A minibinder against a bacterial HTH crp-type domain-containing protein

The surface covered on this bacterial HTH crp-type domain-containing protein joined its N-terminal loop to its last helix and tail, forming a hydrophobic patch edged with charged side chains.

Target sequence: MINLNLFANDTYKLLKFLYDNQIQVKEDYYVVLSQQEIADILHYSKLKTNNIMKDLRNNDFITTFNNKRGKYMITNKGYKVIEILERKY

Starting binder, 90 residues: SSPIVEDFVSDLEKIGGSGEMQQILAEKFERLHRAEERARARGDKEKGAKFPMALLLIIVQASDAIDKGMPPEKAQQELLAMLDQALAQA

Here is the predicted structure of the unmutated complex.
């Protein structure tokens, strides 16, 4: 069951940041930033960033690439969130 | 009717399953949307033109169920659970 309070403003902001900072390698898109680098850029605490990243991962909005730190991929479910939030209503 | 409700109804049709359940889900979704609009008009909750995160997550769930080819009855029951939870909190 998806946590209905998951997408507070900062959670969306972090997911959007990941989306905007993807790089393309062949047919794949991934983010090559550590949690500390993400925290520094967004001006979040290390704890806050870690908690948001865990929430995003546990709810299948992002995944780790080959269990390597600092390599993340946005899932199809994560892309749907971005698409719907940018849709005009 | 609201475009967001029309989009959800379209997804319900793609999911399939019981027509009676489709109508129930659509009515519950519209009720949640109206509750959000009433709360915004009163200034009680998060403000702005955006719908609440509950509506977003329900739409995402429906779209994901379609993409994964989830059995219709399972998809309908999961959406029902989400809608009931959101309405209880609204």
């Amino acid at each position: 069951m998806i946590n209905l309070n998951l997408f507070a403003n900062d959670t969306y902001k972090l997911l959007k940041f990941l989306y905007d900072n993807q790089i393309q390698v062949k047919e794949d898109y991934y983010v090559v930033l550590s949690q500390q680098e993400i925290a520094d850029i967004l001006h979040y605490s290390k704890l806050k960033t870690n908690n948001i990243m865990k929430d995003l991962r546990n709810n299948d909005f992002i995944t780790t690439f080959n269990n390597k730190r600092g390599k993340y991929m946005i899932t199809n479910k994560g892309y749907k969130v971005i698409e719907i939030l940018e849709r005009k209503y | 009717s609201s475009p967001i409700v029309e989009d959800f109804v379209s997804d319900l049709e793609k999911i399939g399953g019981s027509g009676e359940m489709q109508q129930i889900l659509a009515e519950k979704f519209e009720r949640l949307h109206r509750a959000e609009e009433r709360a915004r008009a009163r200034g009680d909750k998060e403000k702005g033109a955006k719908f609440p995160m509950a509506l977003l997550l329900i739409i995402v769930q429906a779209s994901d169920a379609i993409d994964k080819g989830m059995p219709p009855e399972k998809a309908q029951q999961e959406l029902l659970a989400m809608l009931d939870q959101a309405l209880a909190q609204a």

We will spell out binder residues and abbreviate the target's. The binder's third helix lay across Leu4, Phe7, Val81, Ile84 and Leu85, with polar residues beside Lys77 and Lys80. Its first helix met Tyr89, and its fourth met Ile2 and Leu4. All structures and binding effects here were predicted by computer, not measured.

1. We begin with phenylalanine 29 to glutamine and glutamine 89 to glutamate. The phenylalanine had no lasting target contact, and the glutamine grazed Leu4. This variant far outperformed the start in silico and became the running best. Neither position gained a contact, but the binder shifted, bringing its first helix to Asn76, Tyr79 and Glu83. The benefit may have been indirect.

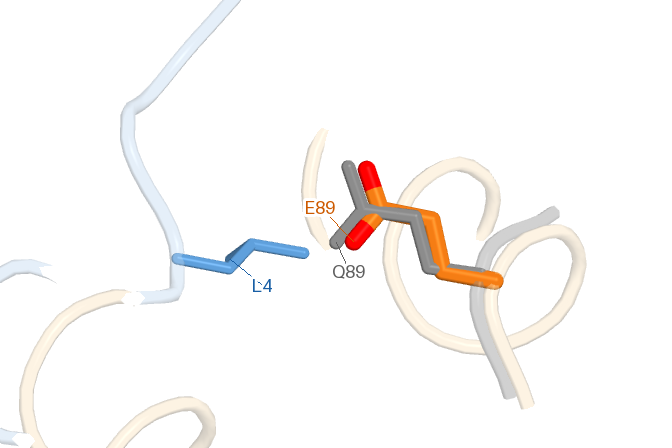
Binder glutamine 89 (gray) to glutamate (orange), beside target Leu4 (blue). Dashes in these pictures mark polar contacts in a single prediction; the text counts only contacts that most of the models share.

2. Next came aspartate 11 to leucine, serine 63 to methionine and glutamine 85 to glutamate. The aspartate and serine had bonded to Lys80, the glutamine to Ile2's backbone. The predicted effect was strongly negative. Methionine still touched Lys80, but those polar bonds vanished, a plausible cost.

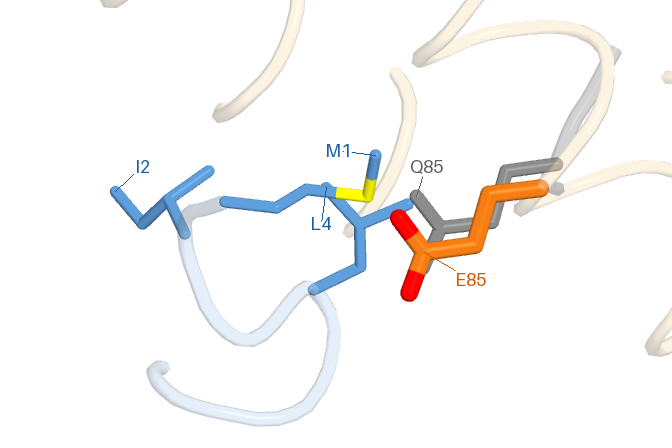
Glutamine 85 to glutamate, with target Met1, Ile2 and Leu4.

3. This variant changed alanine 54 to tyrosine and alanine 81 to glutamine. Only the former had a steady partner, Leu4. The predicted effect was neutral, and the running best stayed. Neither new side chain engaged the target, perhaps explaining the tolerance.

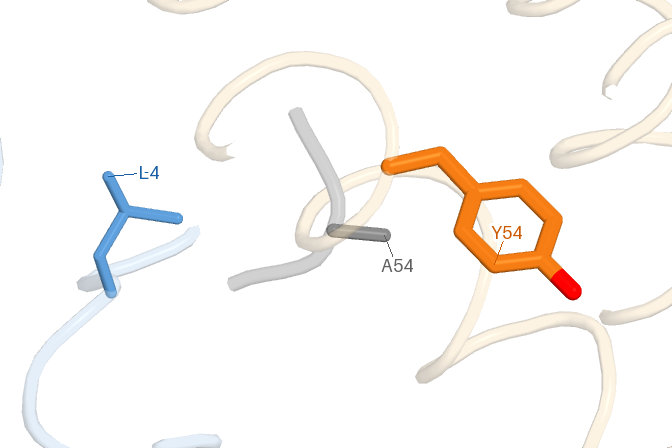
Alanine 54 to tyrosine, with target Leu4.

4. Lysine 50 to arginine accompanied glutamine 85 to glutamate, at positions touching Asn5 and bonding to Ile2, respectively. The variant substantially underperformed in silico. Arginine added a hydrogen bond to Asn5, but glutamate, lacking glutamine's amide donor, again lost the backbone bond, which may have mattered more.

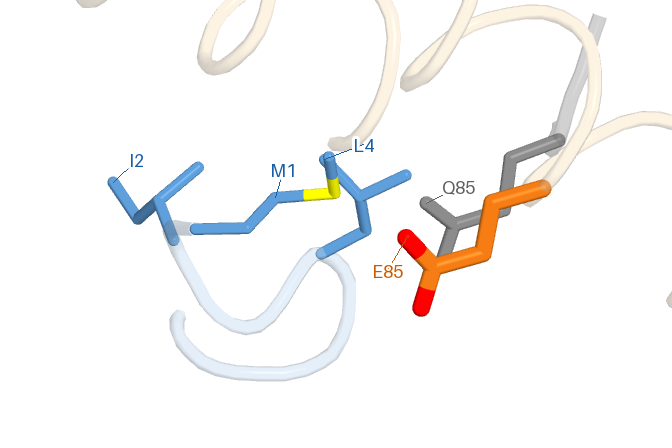
Glutamine 85 to glutamate, near target Met1, Ile2 and Leu4.

5. Isoleucine 59 to leucine altered a residue without a steady partner, and serine 63 to glutamate one bonded to Lys80. A large negative effect was predicted. Yet leucine reached Ile84, and glutamate formed salt bridges with Lys80 and Arg87. These gains left the result unexplained.

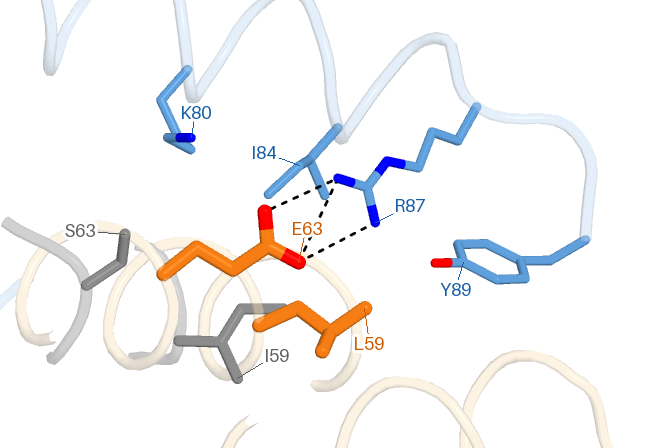
Serine 63 to glutamate and isoleucine 59 to leucine, with target Lys80, Ile84, Arg87 and Tyr89.

6. Then came lysine 50 to glutamine, glutamine 61 to histidine and alanine 86 to isoleucine. The originals had, in turn, touched Asn5, bonded to Lys77 and brushed Leu4. In silico, the variant underperformed badly. Isoleucine settled against Leu4, possibly too little to offset the lost Lys77 bond and looser Asn5 contact.

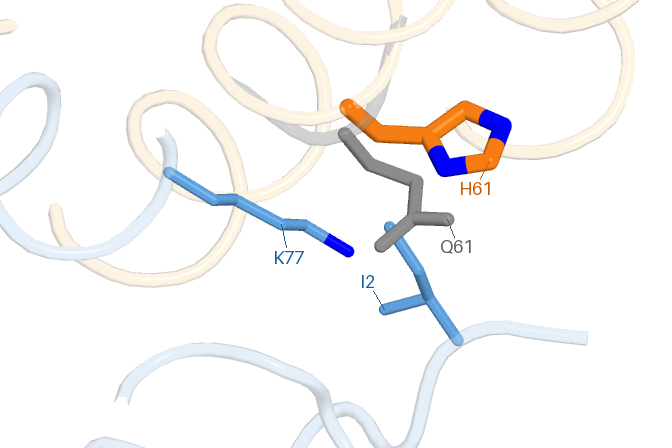
Glutamine 61 to histidine, with target Ile2 and Lys77.

7. Leucine 56 to alanine, glutamine 61 to alanine and glutamate 89 to valine followed. Leucine had covered Ile84 and Leu85, glutamine had met Ile2 and Lys77, and glutamate had skimmed Leu4. The predicted effect was sharply negative. Alanine 56 kept its neighbours while the other positions disengaged, so the shorter side chains probably left the interface underfilled.

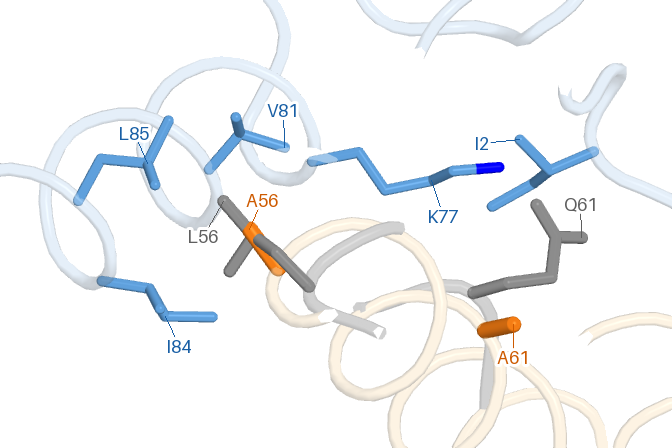
Leucine 56 and glutamine 61 to alanine, with target Ile2, Lys77, Val81, Ile84 and Leu85.

8. Here the mutations were methionine 53 to glutamine, serine 63 to arginine and aspartate 64 to glutamine. Methionine had rested on Phe7, Tyr12 and Leu85, serine on Lys80, and aspartate on Lys77. The variant greatly underperformed in silico. It could not be placed reliably, so lost hydrophobic packing and repulsion from the lysines were only guesses at the cause.

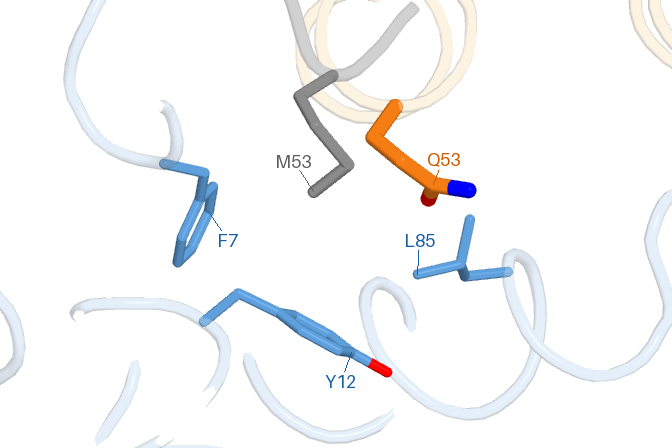
Methionine 53 to glutamine, overlaid on the earlier pose, with target Phe7, Tyr12 and Leu85.

9. Valine 5 to phenylalanine came with leucine 56 to lysine. Valine had touched Glu83, and leucine Ile84 and Leu85. The predicted effect was negative, and large. Lysine gained backbone hydrogen bonds to Leu85 and Arg87, while phenylalanine found no steady partner. Its bulky ring may have disturbed the first helix.

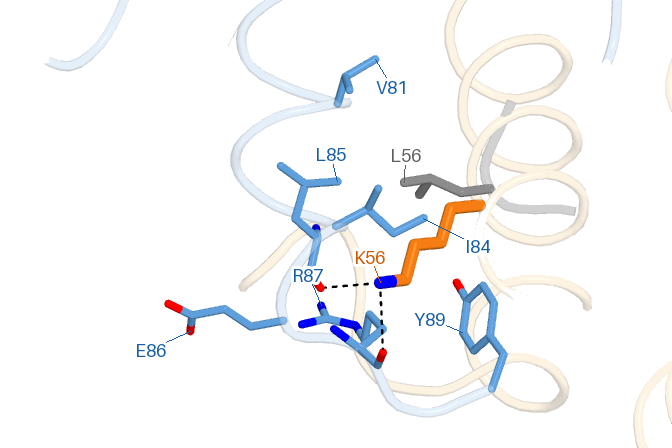
Leucine 56 to lysine, with target Ile84, Leu85, Arg87 and Tyr89.

10. Valine 5 to isoleucine, proline 52 to leucine and leucine 56 to lysine involved those same residues, plus a proline without steady target contact. This variant outperformed the running best in silico and replaced it. Lysine lay along Ile84, Leu85 and Tyr89 and bonded to the backbone of Leu85 and Arg87, suiting a long carbon chain tipped with an amine. The first helix moved to Arg87 and Tyr89. Because variant 9 also carried this lysine, the difference lay at positions 5 and 52, perhaps through helix shape, since neither held the target.

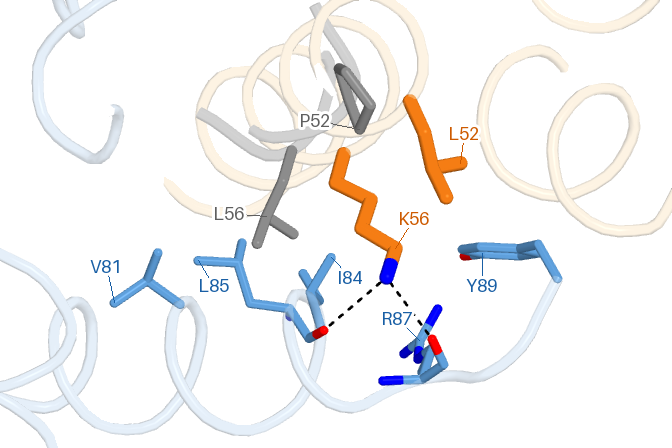
Leucine 56 to lysine and proline 52 to leucine, with target Ile84, Leu85, Arg87 and Tyr89.

11. On that background came aspartate 7 to glutamine and aspartate 67 to leucine. The first had bonded to Arg87 and Tyr89, the second to Asn76 and Lys80. The predicted effect was negative. The replacements merely grazed Arg87 and Asn76, suggesting that charge pairing had helped.

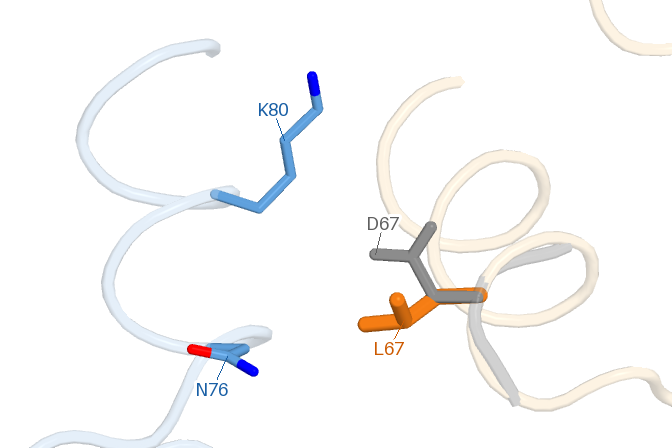
Aspartate 67 to leucine, with target Asn76 and Lys80.

12. Isoleucine 59 to alanine, alanine 81 to serine and glutamine 85 to methionine changed residues resting on Ile84, Met1 and Leu4, respectively. The variant underperformed in silico by a wide margin. Serine and methionine met Met1, but alanine scarcely reached Ile84, and aspartate 7 lost its bonds. Poorer coverage of Ile84 may have contributed.

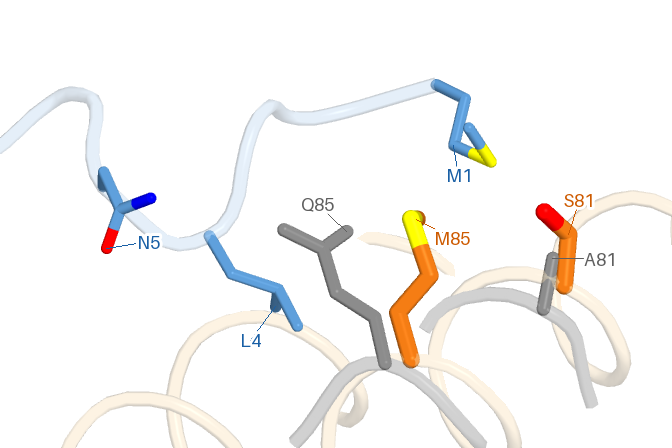
Glutamine 85 to methionine and alanine 81 to serine, with target Met1, Leu4 and Asn5.

13. Next were isoleucine 59 to aspartate, lysine 68 to arginine and glutamate 78 to asparagine, whose respective partners had been Ile84, Asp60 and Met1. The predicted effect was heavily negative. Aspartate left Ile84 for Arg87, and arginine kept Asp60 but approached Lys77. Lost packing and charge repulsion were both plausible causes.

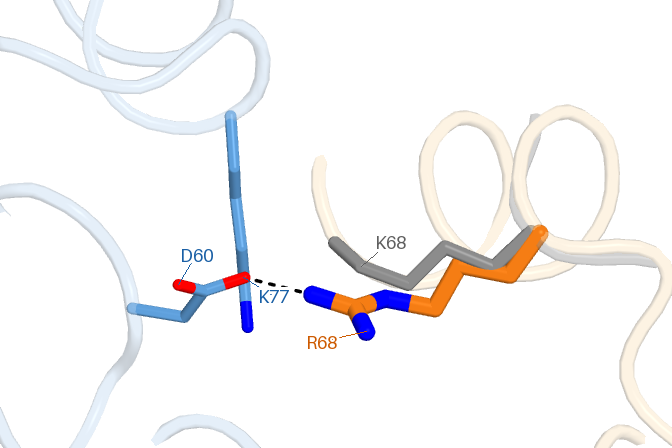
Lysine 68 to arginine, with target Asp60 and Lys77.

14. Alanine 54 to lysine was paired with glutamine 61 to leucine. Alanine had touched Leu4, while glutamine had met Met1 and bonded to Ile2's backbone. In silico, the pair underperformed severely. No dependable arrangement emerged, though leucine's inability to make that hydrogen bond offered one possible reason.

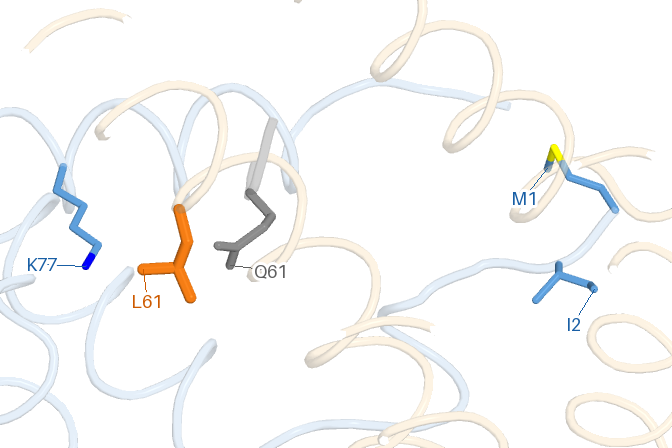
Glutamine 61 to leucine, with target Met1, Ile2 and Lys77.

15. Methionine 53 to tyrosine and glutamate 78 to arginine followed. Methionine had nestled against Phe7 and Leu85, and glutamate against Met1. A strongly negative effect was predicted. Arginine retained Met1, but tyrosine only brushed Phe7 and Asn9. This site apparently suited a side chain both flexible and nonpolar.

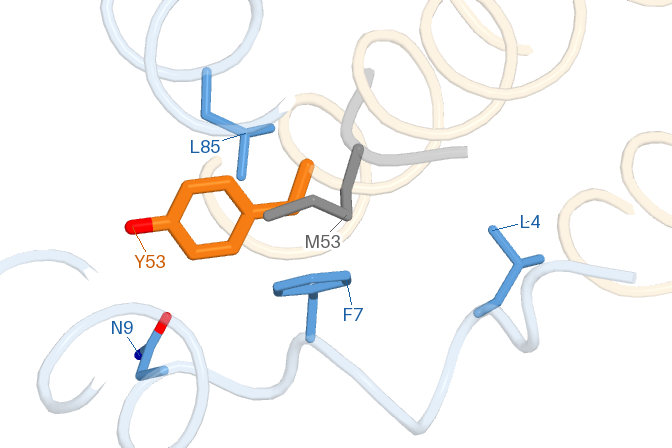
Methionine 53 to tyrosine, with target Leu4, Phe7, Asn9 and Leu85.

16. Valine 60 to leucine came with lysine 68 to asparagine. Valine had sat among Ile2, Val81 and Ile84, and lysine had paired with Asp60. The variant markedly underperformed in silico. Leucine additionally reached Lys80, the Asp60 salt bridge disappeared, and aspartate 67 lost its bond to Asn76. Either crowding or the missing charge could have been responsible.

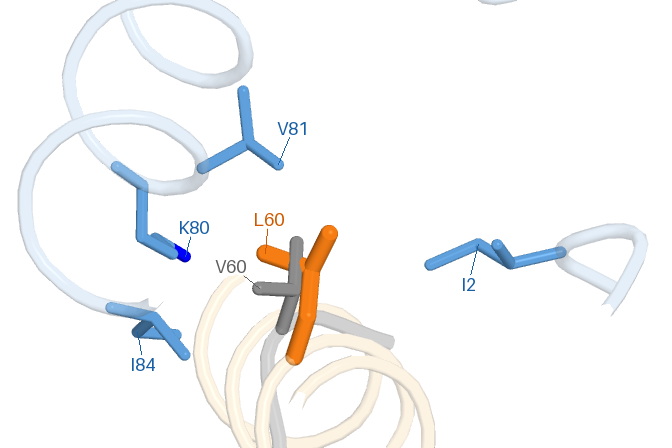
Valine 60 to leucine, with target Ile2, Lys80, Val81 and Ile84.

17. Leucine 57 to tyrosine and glutamine 85 to phenylalanine both altered neighbours of Leu4, and leucine had also touched Ile2 and Phe7. The predicted effect was steeply negative. Phenylalanine kept Leu4, but tyrosine turned toward Val81 and Leu85, and glutamine 61 lost its backbone bond. The added bulk may have displaced the target's N-terminal loop.

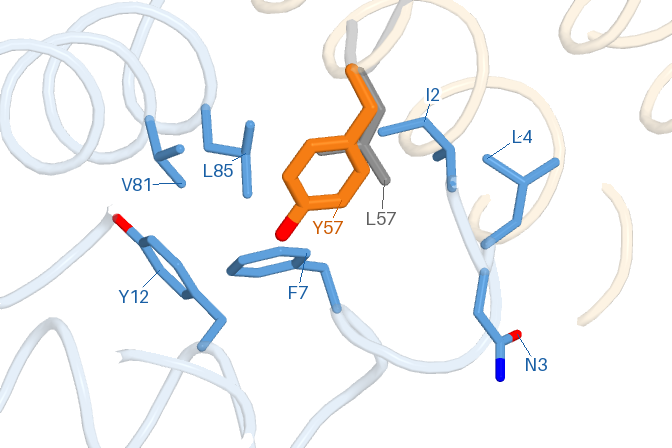
Leucine 57 to tyrosine, with target Ile2, Leu4, Phe7, Val81 and Leu85.

18. This variant combined proline 3 to tryptophan, lysine 56 to tyrosine and glutamate 78 to histidine. Proline had touched Tyr89, lysine had bonded to Leu85 and Arg87, and glutamate had met Met1. It greatly underperformed the running best in silico. The binder shifted, with tryptophan and tyrosine both on Lys80, and losing hold of the target's tail probably hurt.

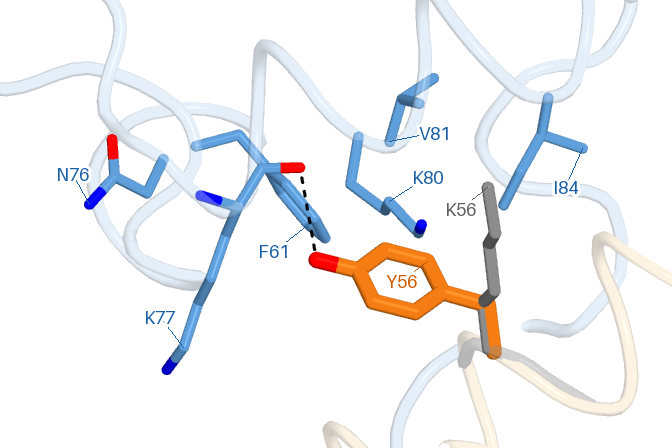
Lysine 56 to tyrosine, with the old binder overlaid on the new pose, near target Lys77, Lys80, Val81 and Ile84.

The best design overall was variant 10, which far outperformed the start in silico and had a confidently modelled interface. It carried glutamine 29 and glutamate 89 from variant 1, together with isoleucine 5, leucine 52 and lysine 56.

Final sequence: SSPIIEDFVSDLEKIGGSGEMQQILAEKQERLHRAEERARARGDKEKGAKFLMALKLIIVQASDAIDKGMPPEKAQQELLAMLDQALAEA

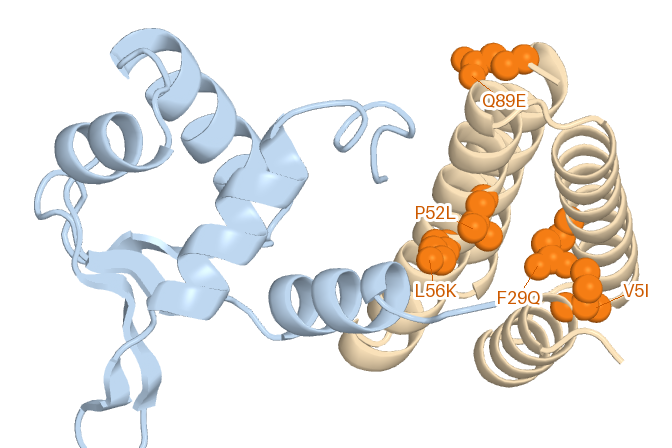
The final complex, with the target pale blue, the binder pale orange and side chains differing from the start as orange spheres.

So what did this target want? Mutations always came in groups, which made lessons about single positions tentative. The predictions favored a nonpolar centre on the third helix: methionine 53 against Phe7 and Leu85, leucine 57 against the N-terminal loop, and isoleucine 59 and valine 60 over Ile84.

Around that centre, they favored matched polar partners: glutamine 61 for Ile2's backbone, serine 63 for Lys80, aspartates 7, 64 and 67 for Arg87, Lys77 and Lys80, and lysine 68 for Asp60. Glutamine 85 was best left beside Leu4. Lysine 56 reached the tail's backbone, but was favored only alongside isoleucine 5 and leucine 52. The predictions argued against putting aromatic rings in the centre, trimming its side chains to alanine, or removing charge pairs at the rim, even when new contacts appeared in exchange.